Nanobody variants against a zinc-ribbon 15 domain-containing protein

The surface this nanobody covers on its target, a zinc-ribbon 15 domain-containing protein, consists mostly of strands, with loop residues at the N-terminus and farther along the chain. It mixes aromatic and aliphatic side chains with glutamines and lysines. All structures and binding effects described here come from computer prediction, not from experiment.

Target sequence: MIFIGSIAQGQKDLGFIQTLICKKCGRYSSVSVFMVYTYFSFFFIPLFKWGKKYYAVSNCCQTTFSIPDEIGKAIARGEAVTLREDDLEIVGTSVSYAHCPDCGFLLSSEYTYCPKCGRKL

Starting nanobody: EVQLVESGGGVVQPGGSLRLSCAASGFLFILDMMSWVRQAPGKGPEWVSAINGVEGTTYYADSVKGRFTISRDNSKNTLYLQMNSLRPEDTALYYCAKDTGNDGQPGFDISSQGTLVTVSS

Predicted structure:
Amino acid sequence: MIFIGSIAQGQKDLGFIQTLICKKCGRYSSVSVFMVYTYFSFFFIPLFKWGKKYYAVSNCCQTTFSIPDEIGKAIARGEAVTLREDDLEIVGTSVSYAHCPDCGFLLSSEYTYCPKCGRKL
Amino acid sequence: EVQLVESGGGVVQPGGSLRLSCAASGFLFILDMMSWVRQAPGKGPEWVSAINGVEGTTYYADSVKGRFTISRDNSKNTLYLQMNSLRPEDTALYYCAKDTGNDGQPGFDISSQGTLVTVSS
Repeated sequence: MIFIGSIAQGQKDLGFIQTLICKKCGRYSSVSVFMVYTYFSFFFIPLFKWGKKYYAVSNCCQTTFSIPDEIGKAIARGEAVTLREDDLEIVGTSVSYAHCPDCGFLLSSEYTYCPKCGRKL
Repeated sequence: EVQLVESGGGVVQPGGSLRLSCAASGFLFILDMMSWVRQAPGKGPEWVSAINGVEGTTYYADSVKGRFTISRDNSKNTLYLQMNSLRPEDTALYYCAKDTGNDGQPGFDISSQGTLVTVSS
């Protein structure tokens, strides 16, 4: 669908991955850092962007953490940054997988276990 | 694969209320801005409302401000639209939508079904 005007969101994977012990679940895992921003568009043309925020998402439990803007900006510039536990604040947990992480089976949101391989989701 | 399934549509009299729901799967729901869009018979699509994933900031088209309330439940991967003071011009097929998230390429992943809302006396 094409709209005359809309408010939408852009996301950018910053390509930053760091191993750490997950603050939520306690497992040794990794986080990936994303930038999120809001924009207004008119006929596919983004006119204004605002509200840049930076988030880390854990690989083990898909927990979303907010990170300070200064650190997020440094990561976006490609600077050498190490995230510490105090830099990560839990803002939410999602368990919704598109595909099973073990076997790749397409998942529904209502599954508790992967119906192909039996992995708990 | 992104899946969006709407429900809650129906026939109501002017001044009535309906609550739409959208069950989402196949993506990391909490990071994505979610939207409601509608298409009335014989008309182009219209963006209705959006809600930010983490902060929950809401946006509304002028045509629905004060009457519609968008909300989300990140623990259930569910998007809602509370529609009050319904008018005949609100009659439309309502879709929930997810931004594609690609920087510089605006667009929406929209469900194939939608839910029909009919407001008539």

Numbering runs sequentially along each chain and follows no antibody scheme. Every swap is made in the binder, and each variant is built from and compared with the running best, initially the starting nanobody.

1. With serine in place of Asp32 and glutamine in place of Gly101, the nanobody is predicted to bind worse. Asp32 originally hydrogen-bonds to target Gln11, while Gly101 grazes target Gln9 and Gln11. The variant has no reliable pose, so its contacts are unknown. Glutamine may crowd a spot that suits glycine, but the swaps cannot be judged separately.

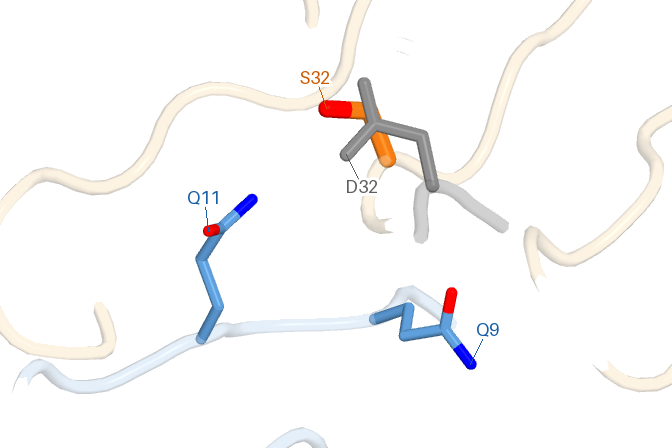
Serine in place of Asp32 near target Gln9 and Gln11, with the old side chain gray, the new one orange and target residues blue. Throughout, dashed lines are the polar contacts of just the one model drawn; some don't hold up in repeat predictions, and the text doesn't count them.

2. Arginine in place of Glu55, with glutamate in place of Asp103, ranks far worse. In the running best, Glu55 rests against target Lys53, and Asp103 hydrogen-bonds to target Tyr37 and forms a salt bridge with Lys49. The new pose is uncertain. Glutamate preserves the charge at 103, whereas arginine brings positive charge toward a lysine, making it the likelier problem.

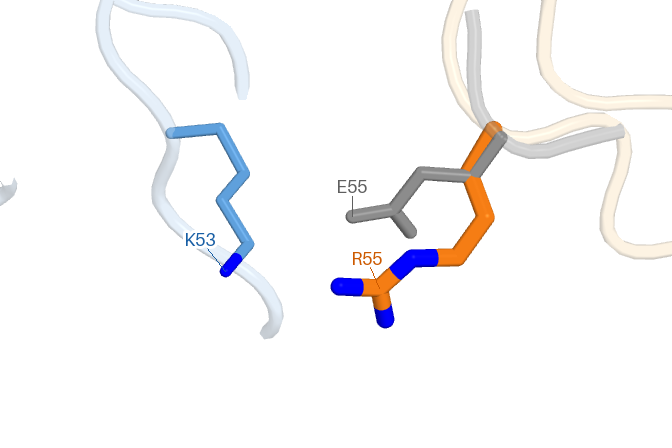
Arginine in place of Glu55, overlaid on the earlier pose beside target Lys53.

3. Given tryptophan in place of Val54 and tyrosine in place of Gly101, predicted affinity falls. Val54 makes a compact hydrophobic contact with target Tyr55 and Val91. Both swaps add large rings that may not fit, though no dependable structure confirms a clash.

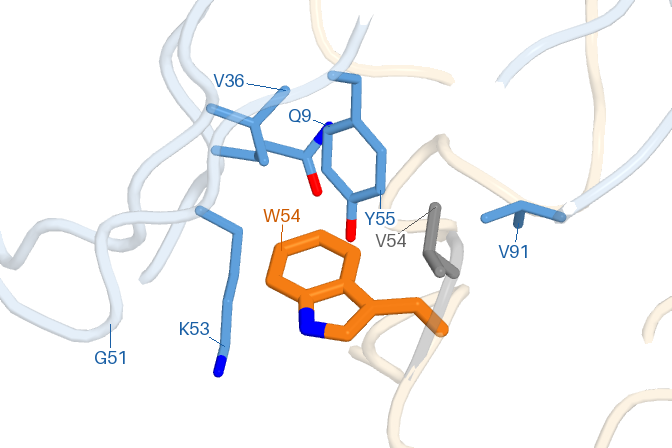
Tryptophan in place of Val54, with target Lys53, Tyr55 and Val91.

4. This variant has leucine in place of Phe27, phenylalanine in place of Leu28, arginine in place of Leu31 and threonine in place of Ser35, and it ranks about the same. Leu27 gains packing against target Val95, while Phe28 gives up target Val57. Leu31 originally lies against target Tyr55 and Thr64 and makes backbone hydrogen bonds with Gln9 and Gln11. Arg31 keeps the bond to target Gln9, meets Phe34 and hydrogen-bonds to Thr64. Thr35 makes no lasting contact. Elsewhere, binder Asp32, Met33 and Tyr95 lose their respective interactions with target Gln11, Ile7 and Met1. Gains and losses seem to cancel, and the swaps are not kept.

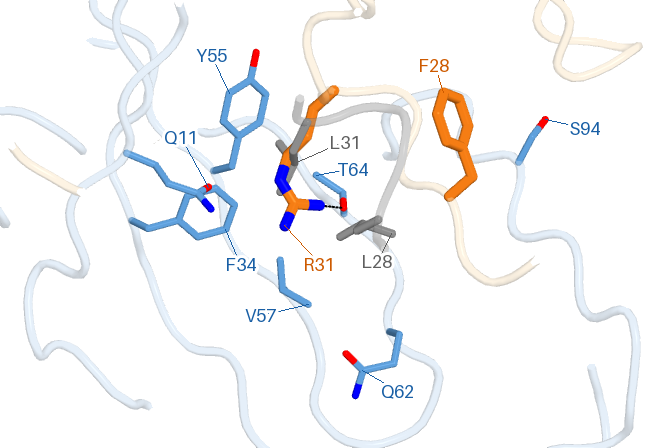
Arginine in place of Leu31 and phenylalanine in place of Leu28, among target Phe34, Tyr55, Val57 and Thr64.

5. Combining arginine in place of Ile30, isoleucine in place of Leu31, arginine in place of Ser35 and asparagine in place of Tyr59 is predicted to diminish binding greatly. Tyr59 sits against target Ile7, Thr38 and Trp50, a largely nonpolar patch that small, polar asparagine would probably cover poorly. Arg35 could also force a charge near target Ile7. Neither idea can be checked without a trustworthy pose.

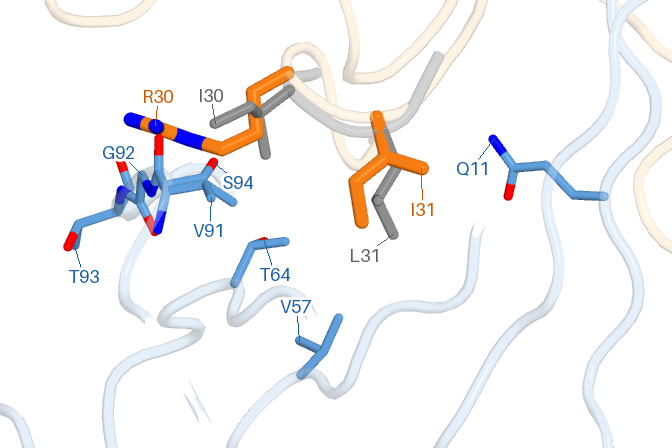
Isoleucine in place of Leu31 and arginine in place of Ile30, overlaid on the earlier pose near target Thr64 and Val91.

6. With leucine in place of Ile30, lysine in place of Leu31, tyrosine in place of Asp32 and asparagine in place of Tyr59, the design ranks far worse. Its placement is unresolved. The ring at 59 is again missing, and lysine puts a charge where leucine meets target Tyr55, but no single swap can be blamed.

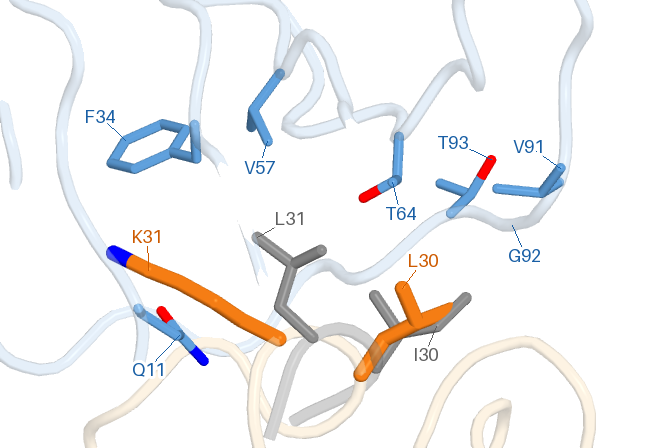
Lysine in place of Leu31 and leucine in place of Ile30, overlaid on the earlier pose near target Gln11, Phe34 and Thr64.

7. Leucine in place of Phe29 and aspartate in place of Tyr59 are predicted to destabilize the complex severely. No clear pose emerges. Since Phe29 only brushes target Ser94, suspicion falls on the acid introduced beside target Ile7 and Trp50, although Phe29 may also support the binder's own loop.

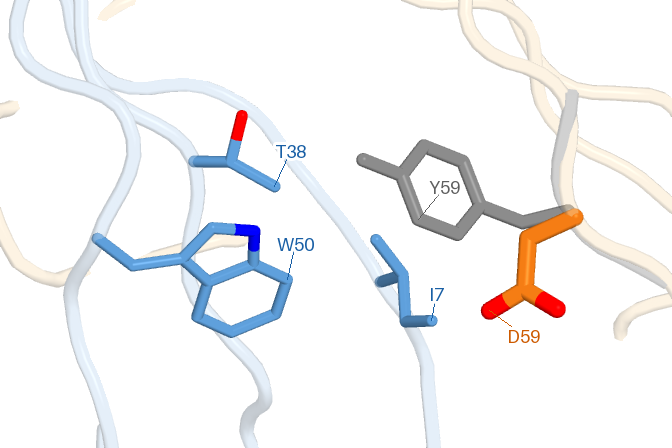
Aspartate in place of Tyr59, overlaid on the earlier pose against target Ile7, Thr38 and Trp50.

8. Here the nanobody takes serine in place of Phe29, tryptophan in place of Leu31, isoleucine in place of Ser35 and proline in place of Asp103, and predicted affinity falls steeply. The new contacts cannot be read, but proline has no charge to pair with target Lys49, and tryptophan may be too large for leucine's place by target Tyr55 and Thr64.

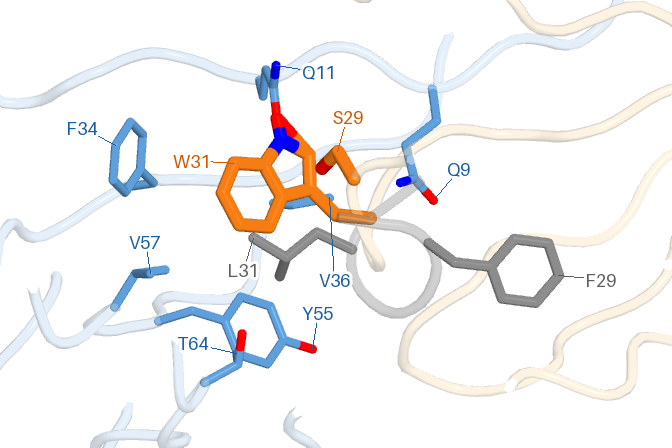
Tryptophan in place of Leu31 and serine in place of Phe29, with target Gln11, Tyr55 and Thr64.

9. A variant with leucine in place of both Ser35 and Pro106 is predicted to bind far worse. Ser35 lies just within reach of target Ile7, and Pro106 leans on target Tyr39 and Phe44. Position 35 usually has little room in a nanobody, so leucine may overfill it, though the uncertain pose leaves the cause open.

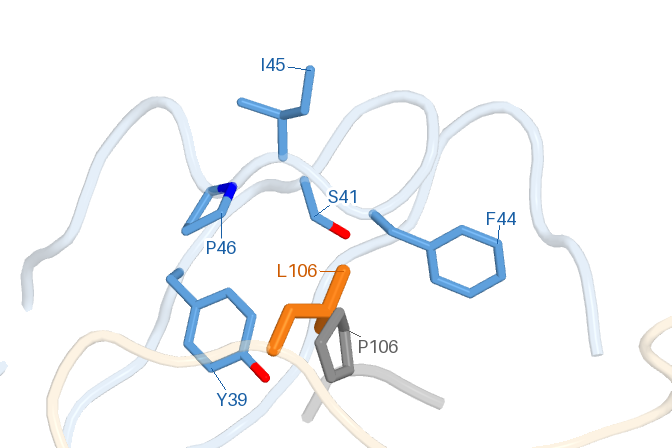
Leucine in place of Pro106 near target Tyr39, Phe44 and Pro46.

10. Leucine in place of Phe27, paired with aspartate in place of Leu31, ranks far worse. The binder cannot be placed reliably. Because Leu27 is tolerated in variant 4, aspartate is the stronger suspect: it lacks the nonpolar length that leucine, or even arginine, can lay against the target.

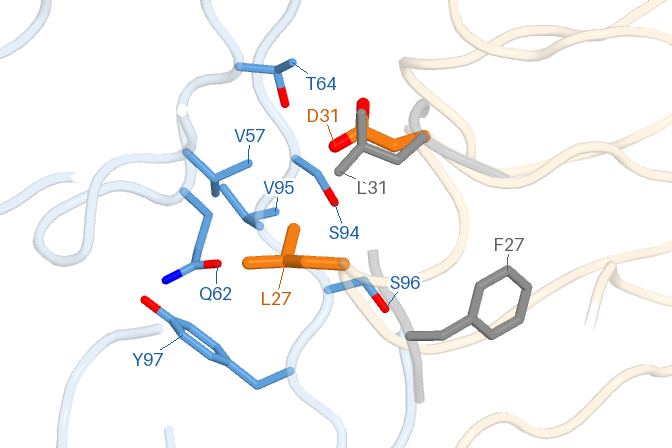
Aspartate in place of Leu31 and leucine in place of Phe27, overlaid on the earlier pose near target Thr64, Val95 and Ser96.

11. Valine in place of Met33 and glutamine in place of Gly107 are predicted to diminish binding sharply. Met33 stretches along target Ile7, Ala8 and Gln9, with a backbone hydrogen bond to Gln9, whereas Gly107 only skims target Tyr39. The new arrangement is unknown, but short, branched valine plausibly covers less of that strand.

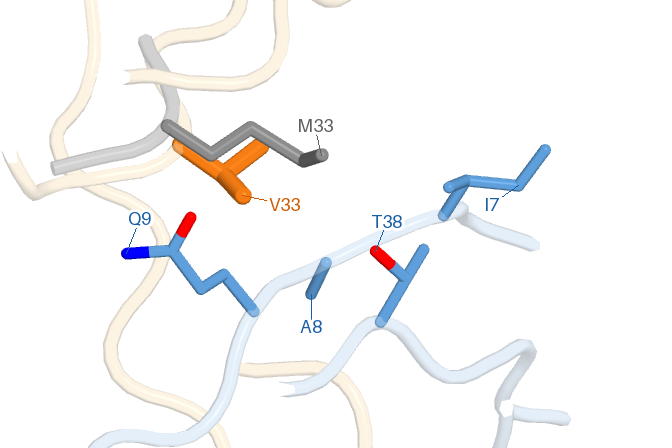
Valine in place of Met33, overlaid on the earlier pose along target Ile7, Ala8 and Gln9.

12. With lysine in place of Gly26, tyrosine in place of Leu31 and leucine in place of both Ala50 and Val54, predicted affinity falls a long way. Every swap adds bulk. Leu31 and Val54 share target Tyr55, and Ala50 is close to target Ile7, so crowding is a reasonable guess in the absence of a settled pose.

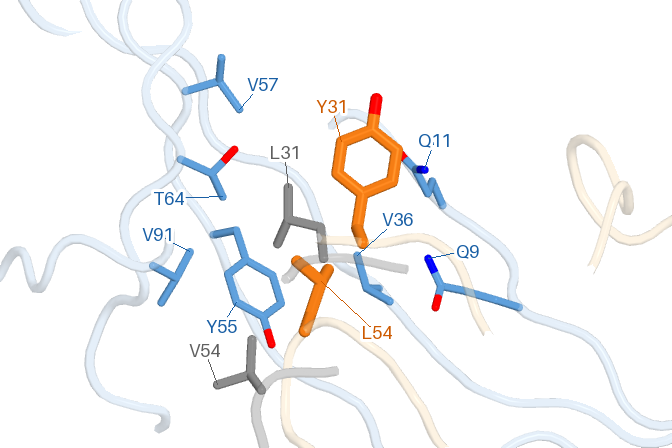
Tyrosine in place of Leu31 and leucine in place of Val54, around target Tyr55, Thr64 and Val91.

13. Isoleucine in place of Met33 and serine in place of Asp103 give a variant that ranks far worse. Its contacts are undetermined. A branched residue again replaces the flexible methionine along target Ile7 to Gln9, and serine cannot form the salt bridge with target Lys49. Either change could be responsible.

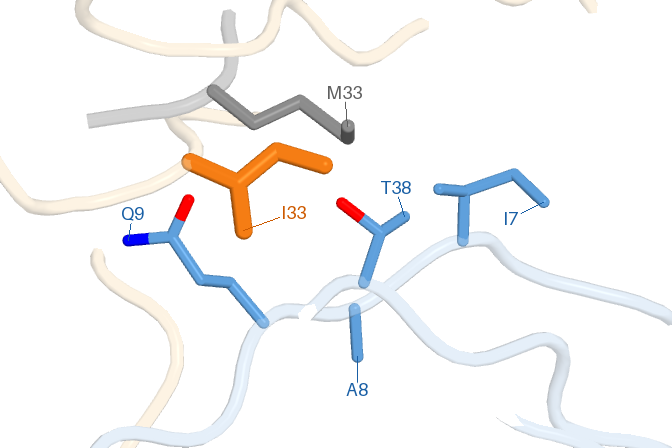
Isoleucine in place of Met33, with target Ile7, Ala8, Gln9 and Thr38.

14. Tyrosine in place of Leu28, phenylalanine in place of Tyr59, leucine in place of Gly101 and glycine in place of Asp103 are together predicted to destabilize the complex greatly. The swaps enlarge the residue on target Val57, remove a hydroxyl near Trp50, add bulk near Gln11 and delete the acid facing Lys49. With no credible pose, these effects cannot be untangled.

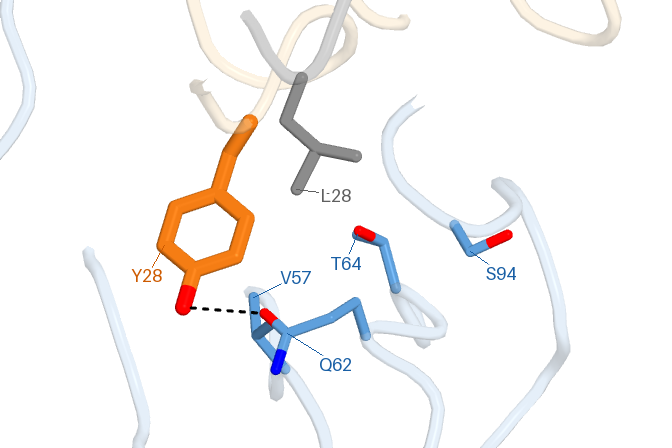
Tyrosine in place of Leu28 near target Val57, Gln62 and Thr64.

15. Carrying methionine in place of Gly26, tryptophan in place of Met33 and leucine in place of both Asp103 and Pro106, the nanobody is predicted to bind far worse. Its position is in doubt. Tryptophan may fit poorly along target Ile7 to Gln9, and Leu103 offers no polar group to target Tyr37 or Lys49. The starting design remains the running best.

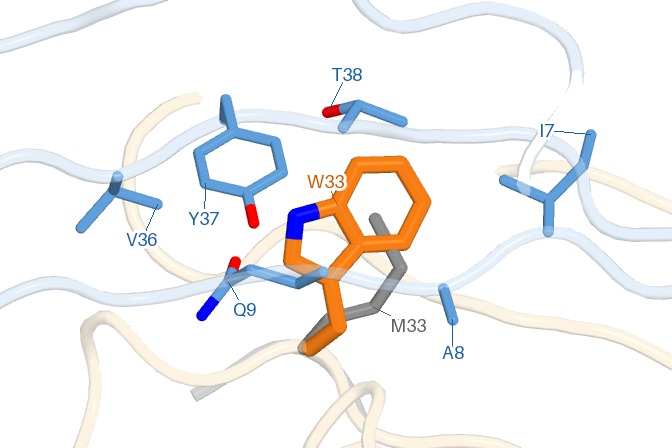
Tryptophan in place of Met33, overlaid on the earlier pose by target Ile7, Gln9 and Thr38.

16. With leucine in place of Gly26, tyrosine in place of Asp32, glutamate in place of Asp103 and glycine in place of Pro106, predicted affinity rises sharply. Glu103 keeps aspartate's interactions with target Tyr37 and Lys49 and, being a carbon longer, also lies against Tyr39 and Pro46. Gly106 surrenders proline's packing, but binder Asn102 gains a backbone hydrogen bond with target Tyr39, and binder Gln105 settles on target Phe44, suggesting that a more flexible loop rearranges. Leu26 bonds to target Ser96 through the backbone, as glycine does. Tyr32 loses the hydrogen bond to target Gln11 and makes only light contact.

No swap earns the credit alone, and Glu103 and Tyr32 also occur in the poorly ranked variants 2 and 6, respectively, so the accompanying swaps matter. All four pass into the new running best.

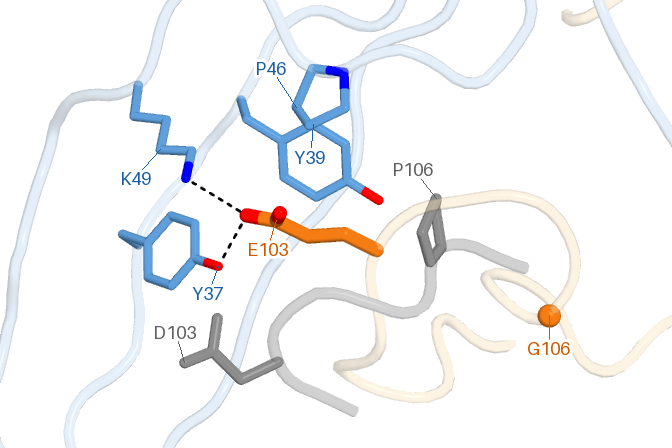
Glutamate in place of Asp103 and glycine in place of Pro106 near target Tyr37, Tyr39, Pro46 and Lys49, with the old binder overlaid on the new pose.

17. Phenylalanine in place of Tyr32 and aspartate in place of Gly104 are predicted to boost binding. Where tyrosine only grazes target Gln11, phenylalanine packs against it, and binder Ile30 now presses on target Thr64. Gly104 lightly touches target Tyr39 and Phe44, but Asp104 has no consistent partner, and the contacts just gained by binder Asn102 and Gln105 disappear. Dropping the hydroxyl may let the ring sit closer, although an effect of Asp104 on loop shape is also possible. Both swaps are kept.

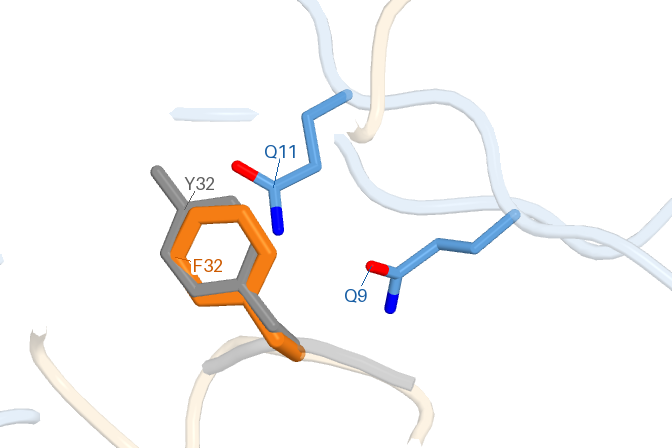
Phenylalanine in place of Tyr32 beside target Gln9 and Gln11.

Variant 17 is the best overall and ranks far better than the start, from which it differs by Leu26, Phe32, Glu103, Asp104 and Gly106. Its interface is predicted with moderate confidence.

Final nanobody: EVQLVESGGGVVQPGGSLRLSCAASLFLFILFMMSWVRQAPGKGPEWVSAINGVEGTTYYADSVKGRFTISRDNSKNTLYLQMNSLRPEDTALYYCAKDTGNEDQGGFDISSQGTLVTVSS

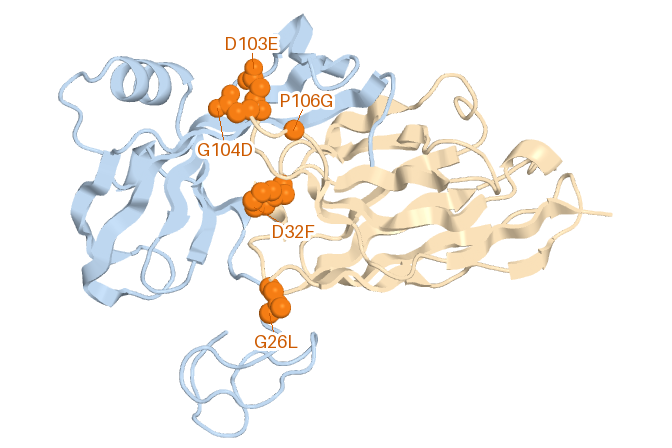
The whole final complex, with the target pale blue, the binder pale orange and side chains that differ from the start as orange spheres.

The predictions favor a binder that covers this target's strands with well-fitted hydrophobic side chains: Leu31 and Val54 on target Tyr55, Phe32 on target Gln11, unbranched Met33 along target Ile7 to Gln9, and aromatic Tyr59 by target Trp50. Backbone hydrogen bonds involving binder positions 31, 33 and 101 engage target Gln9 and Gln11, while binder Val37, Pro45, Trp47, Phe108 and Ile110, never varied, cover the target's nonpolar N-terminal stretch. At binder position 103 they favor an acid facing target Tyr37 and Lys49, with glutamate alongside Gly106 in the top designs.

They disfavor variants that remove that acid, replace Met33, put a small polar residue at 59 or a positive charge at 55, or add much bulk at 35, 54 or 101. At 31, arginine is the only replacement seen in a variant that holds its rank. Because every variant combines swaps, each of these preferences remains an inference.